User: A histidine on a target loop meets an arginine, an isoleucine and a phenylalanine from this nanobody. The target is a bacterial GP-PDE domain-containing protein.

Target sequence: MNIPRPELVIHRVNERARLADIPRHFGAEIDLRAEGSKLVLNHDPFKGGEYFTDWLDGYQHGLLVLNIKEAGIEAEVIRLVEARGIKRFFLLDVEFPYIYRASRAGERRIAMRYSEDEAIETVLNYHTKIDWVWIDSNTRLPLDHKTVAALQGFSTCLVCPERWGRPADIPAYAAQMRKLSFQPSAVMTALSHATTWMNALAAPVTTESIAT

Starting nanobody: EVQLVESGGGLVQPGGSLRLSCAASGFSVEYAAISWVRQAPGKGLEWIGRIIIWDLIFYNPSLKSLVTISRDNSKNTLYLQMNSLRAEDTATYYCARFGNYNYTGNSGDLGRYAYWGQGTTVTVSS

Predicted complex (target, then binder):
């Protein structure tokens, strides 16, 4: 039986030229803001950016992570993405009032955060309502047997330790996750660290179902 | 080896009660997310409810008043108590567990279960 590896999602692909340099089997994470009547891509406020519609045209990459930097744009973002036939996406960093309302209206393509400082119990209140958990590793991997059990049934995206200046933690995190029999659905990382992640995650998985 | 074995099915009269069991082996029910699912003859799968860590329990809203999920960690067993049974509750009842590995995508609910029991049949008939 094949157990798929986590999908790699490349961080901060806010320019079309940068997207073109990324292999098509990777996903992309982008930062969305309003500017006037249009959506633009920029991590930082008040700096403009490429138009989302221009960036999005012809998207053929993997999982699309849509970081919502401004409350109130969520419906338009979803509309534009769906209009292009993109099915594999989720919203990130949406404000909690949106999560409350939209999840109860059936919108599952939302991530809640889990980290050292963001409680797992809040995520569990949404166990049947949302699909994604964004796992941040501010100073360490915040996983143990209990939190791994709590995350069952969610799709998960791990935020890379190298984003926090700790690229040497990549192999250690992969080893810790193997010890816990945990594999995220995705890992967000920089393109320059993608090979390191692929190698770290290549170690054998447990033999839970190999005998079939 | 992960196994789930349901039992307790059988013939019951309308208005009666029945408790189904799901005996687990190869993992601890205390730390697993496990669902009850049923399939009426000629129908699709219907999710009944799920228990997760810390005894948090979630139910299909249309069935919430009719069923109770519990578990006994010392027996490594999950239970489904059904009351006021009706002919439309005739079905094969399964317990199912999520896999250890999350697959990429915004998947539907039932496609994410990696381990299924063989099922136990409940017939509600006079």
């Amino acid at each position: 039986m094949n157990i798929p590896r986590p999908e790699l999602v490349i961080h901060r692909v806010n320019e079309r030229a940068r997207l073109a340099d990324i292999p098509r089997h990777f996903g992309a994470e982008i930062d969305l803001r309003a500017e006037g009547s249009k959506l633009v891509l920029n991590h930082d406020p008040f700096k403009g950016g490429e138009y989302f519609t221009d960036w999005l045209d012809g998207y053929q990459h993997g999982l699309l992570v849509l970081n919502i930097k401004e409350a109130g744009i969520e419906a338009e973002v979803i509309r534009l993405v769906e209009a292009r036939g993109i099915k594999r996406f989720f919203l990130l960093d949406v404000e909690f009032p949106y999560i409350y309302r939209a999840s109860r209206a059936g919108e599952r393509r939302i991530a809640m955060r889990y980290s050292e400082d963001e409680a797992i119990e809040t995520v569990l209140n949404y166990h049947t309502k949302i699909d994604w958990v964004w796992i941040d590793s501010n100073t360490r991997l915040p996983l143990d047997h209990k939190t791994v059990a709590a995350l069952q049934g969610f799709s998960t995206c791990l935020v890379c330790p190298e984003r926090w200046g700790r690229p040497a933690d990549i192999p250690a995190y992969a080893a810790q996750m193997r010890k816990l029999s945990f594999q995220p659905s995705a890992v967000m990382t920089a393109l320059s660290h993608a090979t390191t992640w692929m190698n770290a995650l290549a170690a054998p998985v447990t033999t839970e179902s190999i005998a079939t | 080896e992960v196994q789930l074995v349901e039992s307790g099915g059988g013939l019951v009269q309308p208005g009666g009660s029945l408790r189904l069991s799901c005996a687990a082996s190869g993992f601890s029910v205390e730390y697993a997310a496990i669902s009850w699912v049923r399939q009426a003859p000629g129908k699709g799968l219907e999710w009944i409810g799920r228990i997760i860590i810390w005894d948090l329990i979630f139910y299909n809203p249309s069935l919430k008043s009719l069923v109770t999920i519990s578990r006994d960690n010392s027996k490594n067993t999950l239970y489904l108590q059904m009351n006021s049974l009706r002919a439309e509750d005739t079905a094969t009842y399964y317990c199912a567990r999520f896999g250890n590995y999350n697959y990429t995508g915004n998947s539907g609910d039932l496609g994410r279960y990696a381990y299924w029991g063989q099922g136990t049949t409940v017939t509600v008939s006079s």

How do they fit together?

Expert: That histidine is His127, numbering sequentially along each chain rather than by an antibody scheme. The binder's CDR2 covers it and nearby helices, CDR1 meets target Lys146 and Gln152, and CDR3 runs along target Gln152 through Thr156. All structures and changes in binding here are computed, not measured.

User: Is the binder's Phe98 to Leu variant a poorer binder than the start?

Expert: Yes, it is predicted to be poorer. In CDR3, Phe98 rests against target Gln152 and Gly153, while the leucine design cannot be placed reliably. A flat ring may cover that stretch better than a smaller, branched side chain. The start remains the running best.

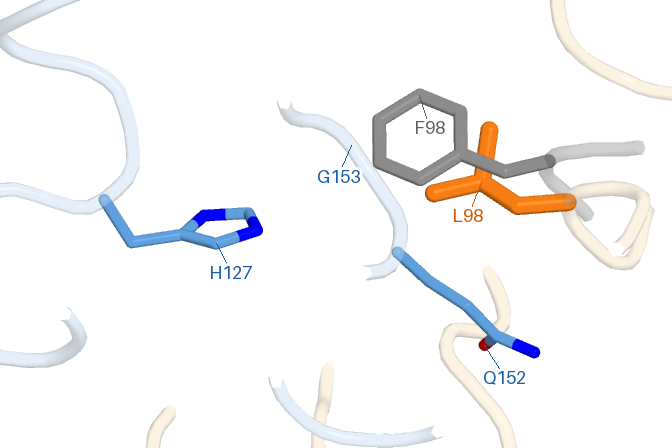
Phe98 to Leu beside target His127, Gln152 and Gly153, with the old side chain gray, the new one orange and target residues blue. Each close-up shows one of several predicted models, with close polar atoms joined by dashes; a bond that most other predictions lack is treated as absent in the text.

User: How would binding shift with Ala32 to Gln and Ile53 to Asp?

Expert: It is predicted to weaken sharply. Binder Ala32 grazes target Gln152, and Ile53 lies against target Lys146, Ala149 and Ala150. The variant has no dependable pose. A charge against those alanines is plausibly costly, though either substitution could contribute.

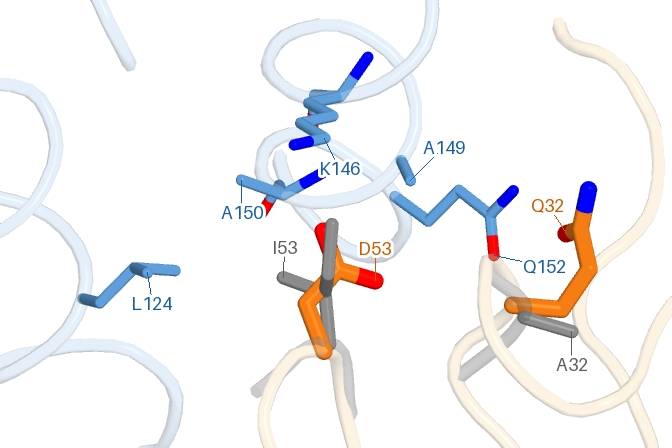
Ile53 to Asp and Ala32 to Gln, overlaid on the earlier pose, near target Lys146, Ala149, Ala150 and Gln152.

User: Claim: the Tyr101 to Asn variant and the running best bind about equally. True or false?

Expert: False; the variant is predicted to bind better and becomes the running best. In CDR3, Tyr101 leans on target Ile3 and Gln183. Asparagine instead hydrogen-bonds to the backbone of target Leu151 and Gly153, and its own backbone bonds to target Ser185. A small amide seems to suit this exposed backbone, even though binder Asn102 and Gly105 lose hydrogen bonds.

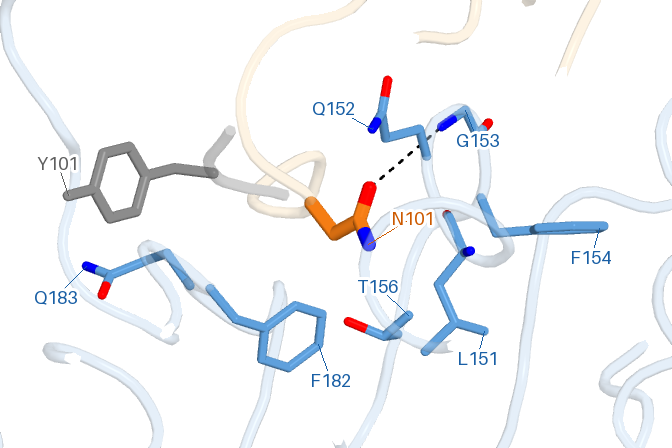
Tyr101 to Asn, with the old binder overlaid on the new pose, near target Leu151, Gly153 and Gln183.

User: Is the Ala33 to Gly variant a poorer binder than the running best?

Expert: Yes, poorer in the prediction. This CDR1 position keeps its backbone hydrogen bond to target Gln152 but stops packing against it, and binder Tyr31 loses its bond to the same residue. Removing the methyl group may loosen the loop.

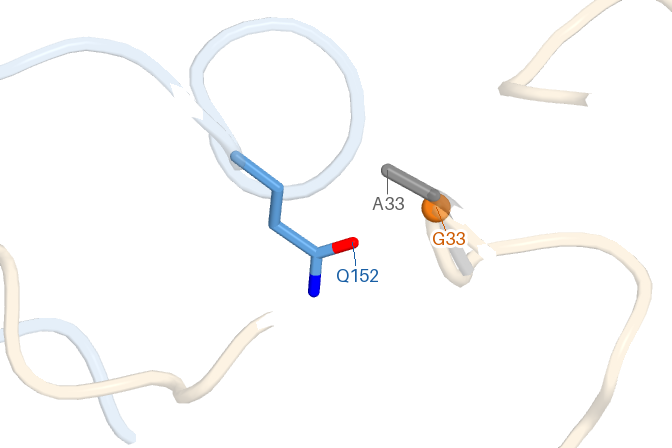
Ala33 to Gly beside target Gln152.

User: What happens to binding with Phe58 to Tyr and Phe98 to Ser?

Expert: It is expected to weaken greatly. Binder Phe58 covers target His127 and Thr128, and binder Phe98 covers target Gln152 and Gly153; the variant's placement is uncertain. Losing the ring at 98 would fit the leucine result, but the added hydroxyl at 58 may also matter.

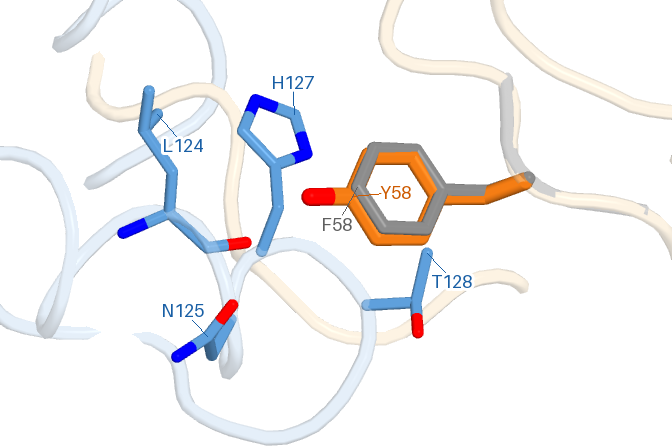
Phe58 to Tyr, overlaid on the earlier pose, near target His127 and Thr128.

User: True or false: Tyr31 to Asp with Leu56 to Ala leaves binding about equal.

Expert: False; predicted binding is far worse. Binder Tyr31 lies along target Lys146, and binder Leu56 touches target Leu124. No convincing arrangement emerges for the variant. Both substitutions remove nonpolar surface, which probably leaves the helices less well covered.

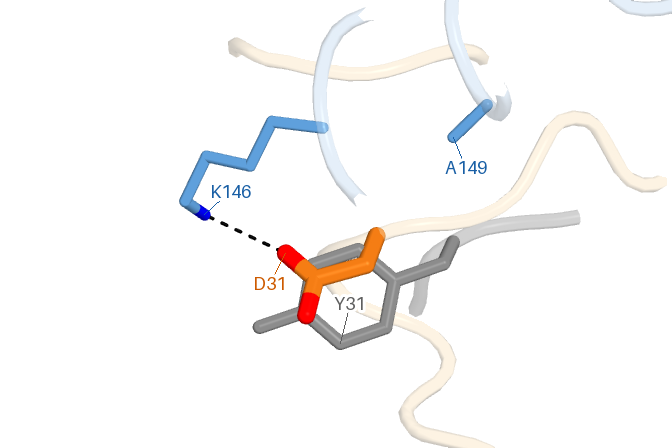
Tyr31 to Asp near target Lys146 and Ala149.

User: Is a design with Ile57 to Lys and Ser107 to Thr a poorer binder?

Expert: No, it is predicted to be better, and both substitutions join the running best. Position 57 in CDR2 has no stable target contact before or after, while 107 in CDR3 gains only a glancing one with target Asp131. Binder Asp109 no longer sits near that aspartate, possibly easing repulsion, but the contacts do not clearly explain the gain.

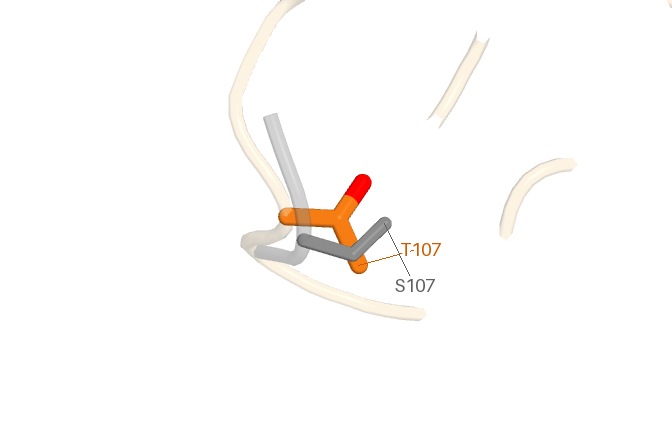
Ser107 to Thr, with no target residue near enough to draw.

User: How would binding shift if the binder took on Tyr31 to Arg and Arg50 to Lys?

Expert: It would likely weaken, by the prediction. Binder position 31 now only skims the target with either side chain. In CDR2, Arg50 hydrogen-bonds to and presses against target His127, and lysine does both with target His127 and Thr128. These added contacts leave the loss unexplained.

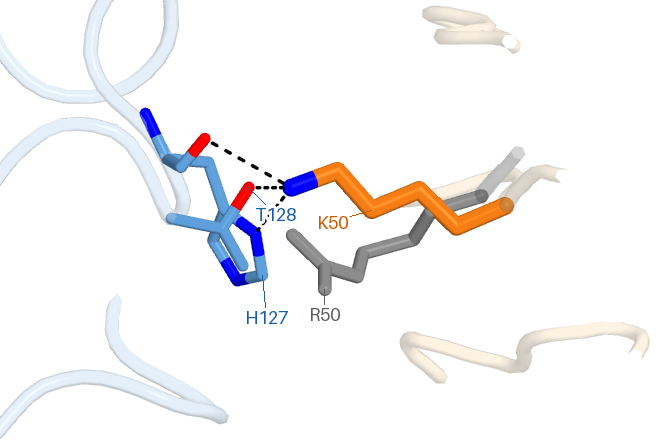
Arg50 to Lys beside target His127 and Thr128.

User: Claim: a design with Ile53 to Leu and Asp109 to Met matches the running best. True or false?

Expert: False; its computed binding is far worse. Leucine keeps isoleucine's contacts with target Lys146 and Ala150. In CDR3, methionine trades Asp109's salt bridge with target Arg108 for packing against target Thr128, and binder Phe58 loses target His127 and Thr128. Those losses may be responsible, as may leucine's different branching.

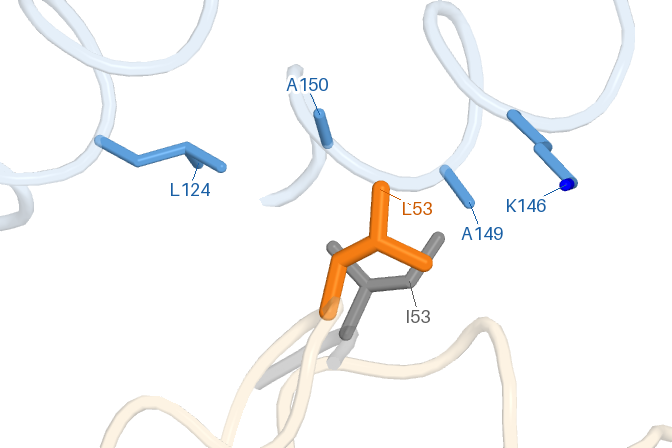
Ile53 to Leu near target Leu124, Lys146, Ala149 and Ala150.

User: Does Phe27 to Tyr with Ala33 to Ile make a poorer binder?

Expert: Yes, a far poorer one is predicted. Binder position 27 has no lasting target contact either way. Binder Ile33 touches target Gln152 but lacks alanine's backbone hydrogen bond. The pose shifts, and binder Arg50 loses its bond to target His127, suggesting that isoleucine is too bulky here.

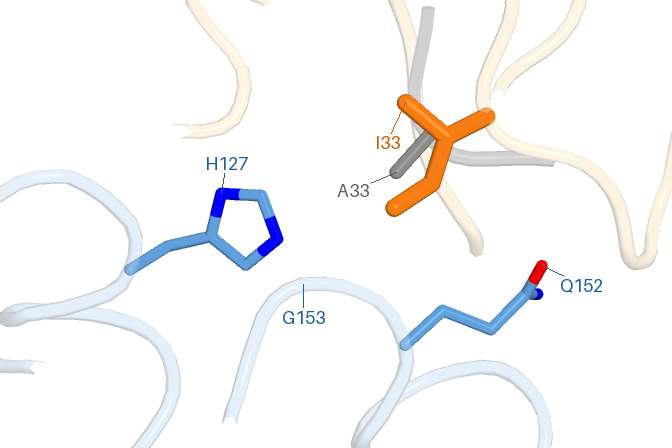
Ala33 to Ile near target His127, Gln152 and Gly153.

User: How would binding shift with Asp109 to Glu?

Expert: It is predicted to weaken. The salt bridge to target Arg108 disappears, and glutamate merely brushes target Thr128. Since the charge is unchanged, aspartate's shorter reach probably places the carboxylate better.

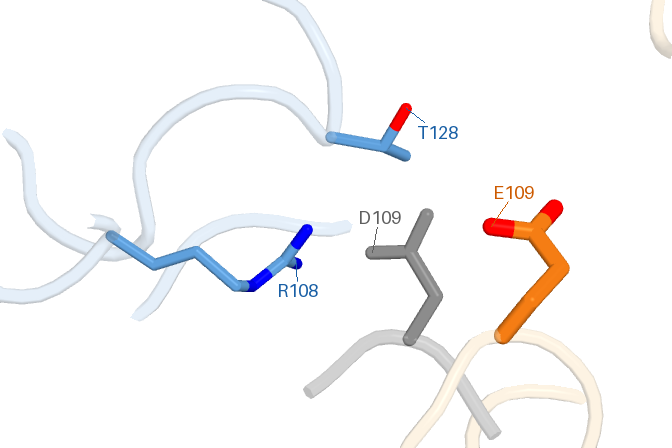
Asp109 to Glu near target Arg108 and Thr128.

User: True or false: Ile53 to Leu with Thr104 to Leu binds about as well as the running best.

Expert: False; it is modelled as much worse. Binder Ile53 sits against target Lys146 and Ala150, while Thr104 in CDR3 lightly meets target Arg88, Trp132, Ser155 and Ser185. The variant's contacts cannot be read reliably. Leu53 recurring in a much weaker design is suggestive, but a larger, nonpolar residue at 104 could also fit poorly.

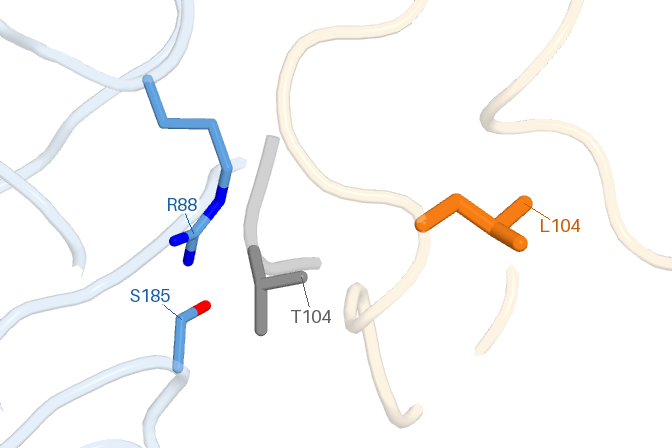
Thr104 to Leu, overlaid on the earlier pose, near target Arg88 and Ser185.

User: Is the Arg112 to His variant a poorer binder?

Expert: No, it is predicted to be about equivalent, and the running best keeps arginine. In CDR3, Arg112 forms a salt bridge with target Asp131 and hydrogen-bonds to target Ser155 and nearby backbone. Histidine holds no consistent contact. Perhaps those polar interactions only just repay the cost of displacing water.

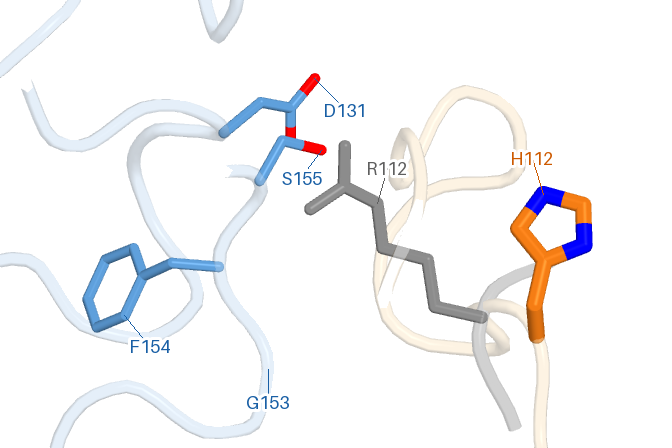
Arg112 to His near target Asp131, Gly153 and Ser155.

User: What would Ile53 to Tyr do to binding?

Expert: Predicted binding falls steeply. Isoleucine fits against target Lys146 and Ala150, whereas the tyrosine design finds no well-defined pose. With nothing else changed, this suggests that the space beside the helix cannot take a large ring.

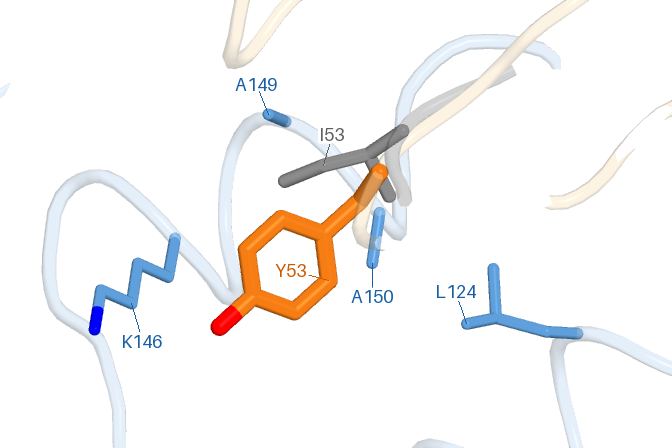
Ile53 to Tyr near target Leu124, Lys146, Ala149 and Ala150.

User: Claim: Ile53 to Glu with Asn101 to Ile leaves binding about equal. True or false?

Expert: False; binding is expected to be far worse. Glutamate puts a charge where isoleucine meets target Lys146 and Ala150. Binder Asn101, now only lightly touching target Phe182 and Gln183, loses its amide. With no trustworthy pose the cause is uncertain, but the nearby lysine does not rescue this acidic design.

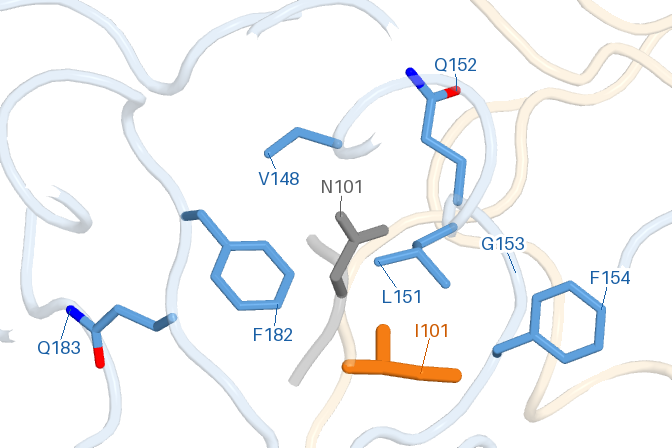
Asn101 to Ile, overlaid on the earlier pose, near target Leu151, Phe182 and Gln183.

User: Is a design with Phe58 to Met and Asn101 to Asp a poorer binder?

Expert: Yes, much poorer by prediction. Binder Met58 keeps the contact with target His127 but loses target Thr128, as does binder Trp47. Binder Asp101 trades light contact with target Phe182 and Gln183 for a salt bridge with target Arg5. The lost packing may outweigh that bridge, though the substitutions' effects cannot be separated.

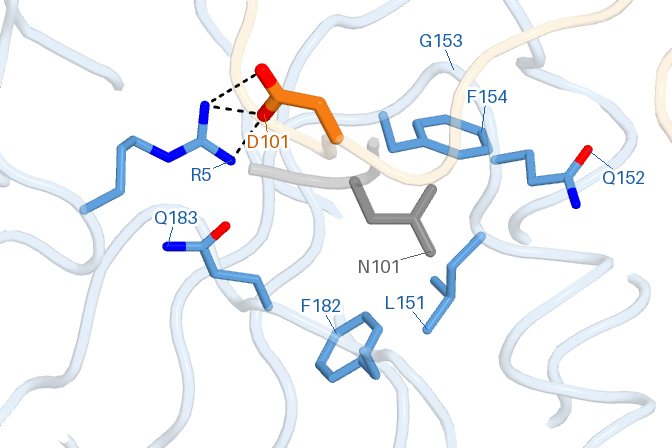
Asn101 to Asp near target Arg5, Phe182 and Gln183.

User: How would binding shift with Ile52 to Thr?

Expert: It is predicted to weaken greatly. In CDR2, Ile52 nestles against target Leu124 and His127, and the threonine design has no clear placement. Threonine branches similarly but is smaller and polar, so this spot appears to need hydrophobic bulk.

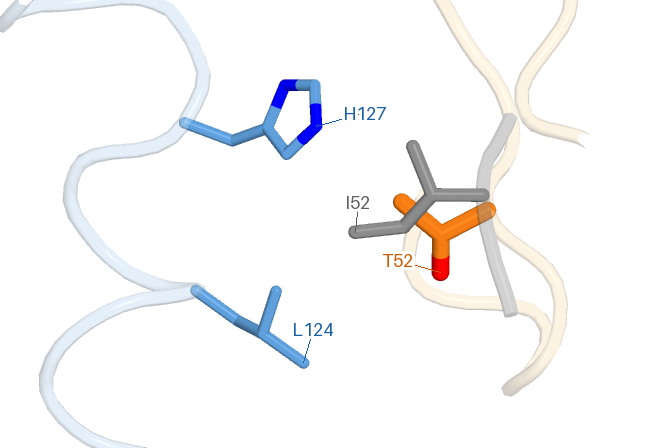
Ile52 to Thr, overlaid on the earlier pose, near target Leu124 and His127.

User: True or false: a design with Asn100 to Tyr and Gly108 to Phe binds about as well as the running best.

Expert: False; it is predicted to bind better, and both substitutions are kept. Binder Asn100 has no regular partner, whereas tyrosine reaches target Met1 and Ile3. Binder Gly108 only grazes target Arg108 and Asp131, whereas phenylalanine lies against target Arg108 and Thr128. Either CDR3 ring may help by burying more surface, despite some lost packing at binder Trp47, Arg50 and Ile52.

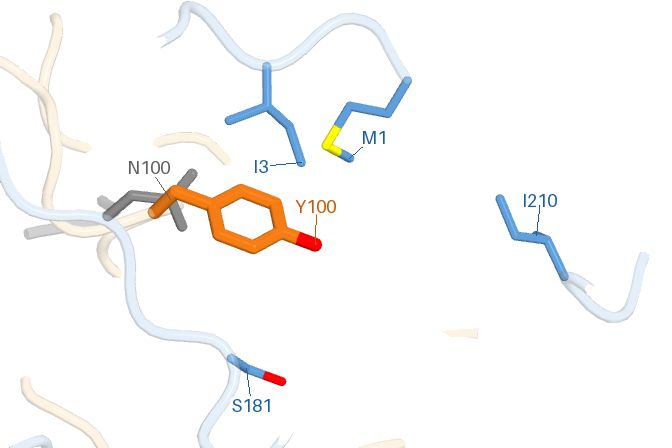
Asn100 to Tyr near target Met1, Ile3, Ser181 and Ile210.

User: Which design is best overall?

Expert: The one combining Ile57 to Lys, Asn100 to Tyr, Tyr101 to Asn, Ser107 to Thr and Gly108 to Phe. It is predicted to bind far better than the start, with moderate confidence in its modelled interface.

Its sequence: EVQLVESGGGLVQPGGSLRLSCAASGFSVEYAAISWVRQAPGKGLEWIGRIIIWDLKFYNPSLKSLVTISRDNSKNTLYLQMNSLRAEDTATYYCARFGYNNYTGNTFDLGRYAYWGQGTTVTVSS

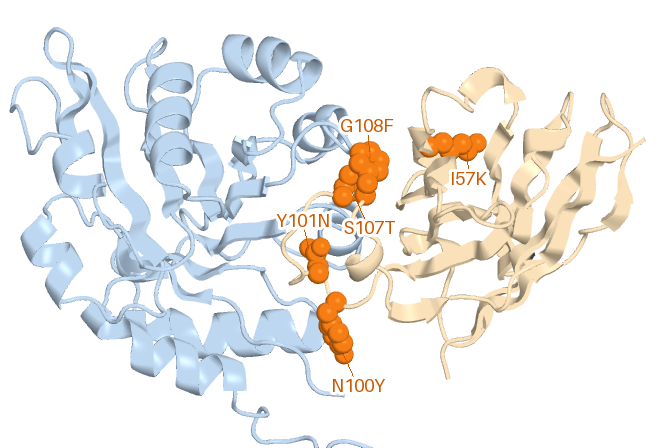
The whole final complex, with the target pale blue, the binder pale orange and side chains that differ from the start as orange spheres.

User: What does this target want from a binder?

Expert: The predictions favor a hydrophobic CDR2, most clearly Ile52 against target His127 and Ile53 against target Lys146, Ala149 and Ala150. Binder Trp54, Leu56 and Phe58 extend that patch, and binder Arg50 bonds to the histidine, though their individual contributions are not isolated. Around target Gln152, the favored binder residues are a small alanine at 33 and an aromatic ring at 98.

Elsewhere in CDR3, the predictions favor asparagine over tyrosine at 101, aspartate over glutamate at 109, and aromatic residues at 100 and 108 as a pair, while 112 tolerates histidine. They disfavor a small polar residue at binder position 52, a large ring at 53, glycine at 33 and loss of the ring at 98. Paired substitutions also argue, less firmly, against acids or leucine at 53 and bulk at 33.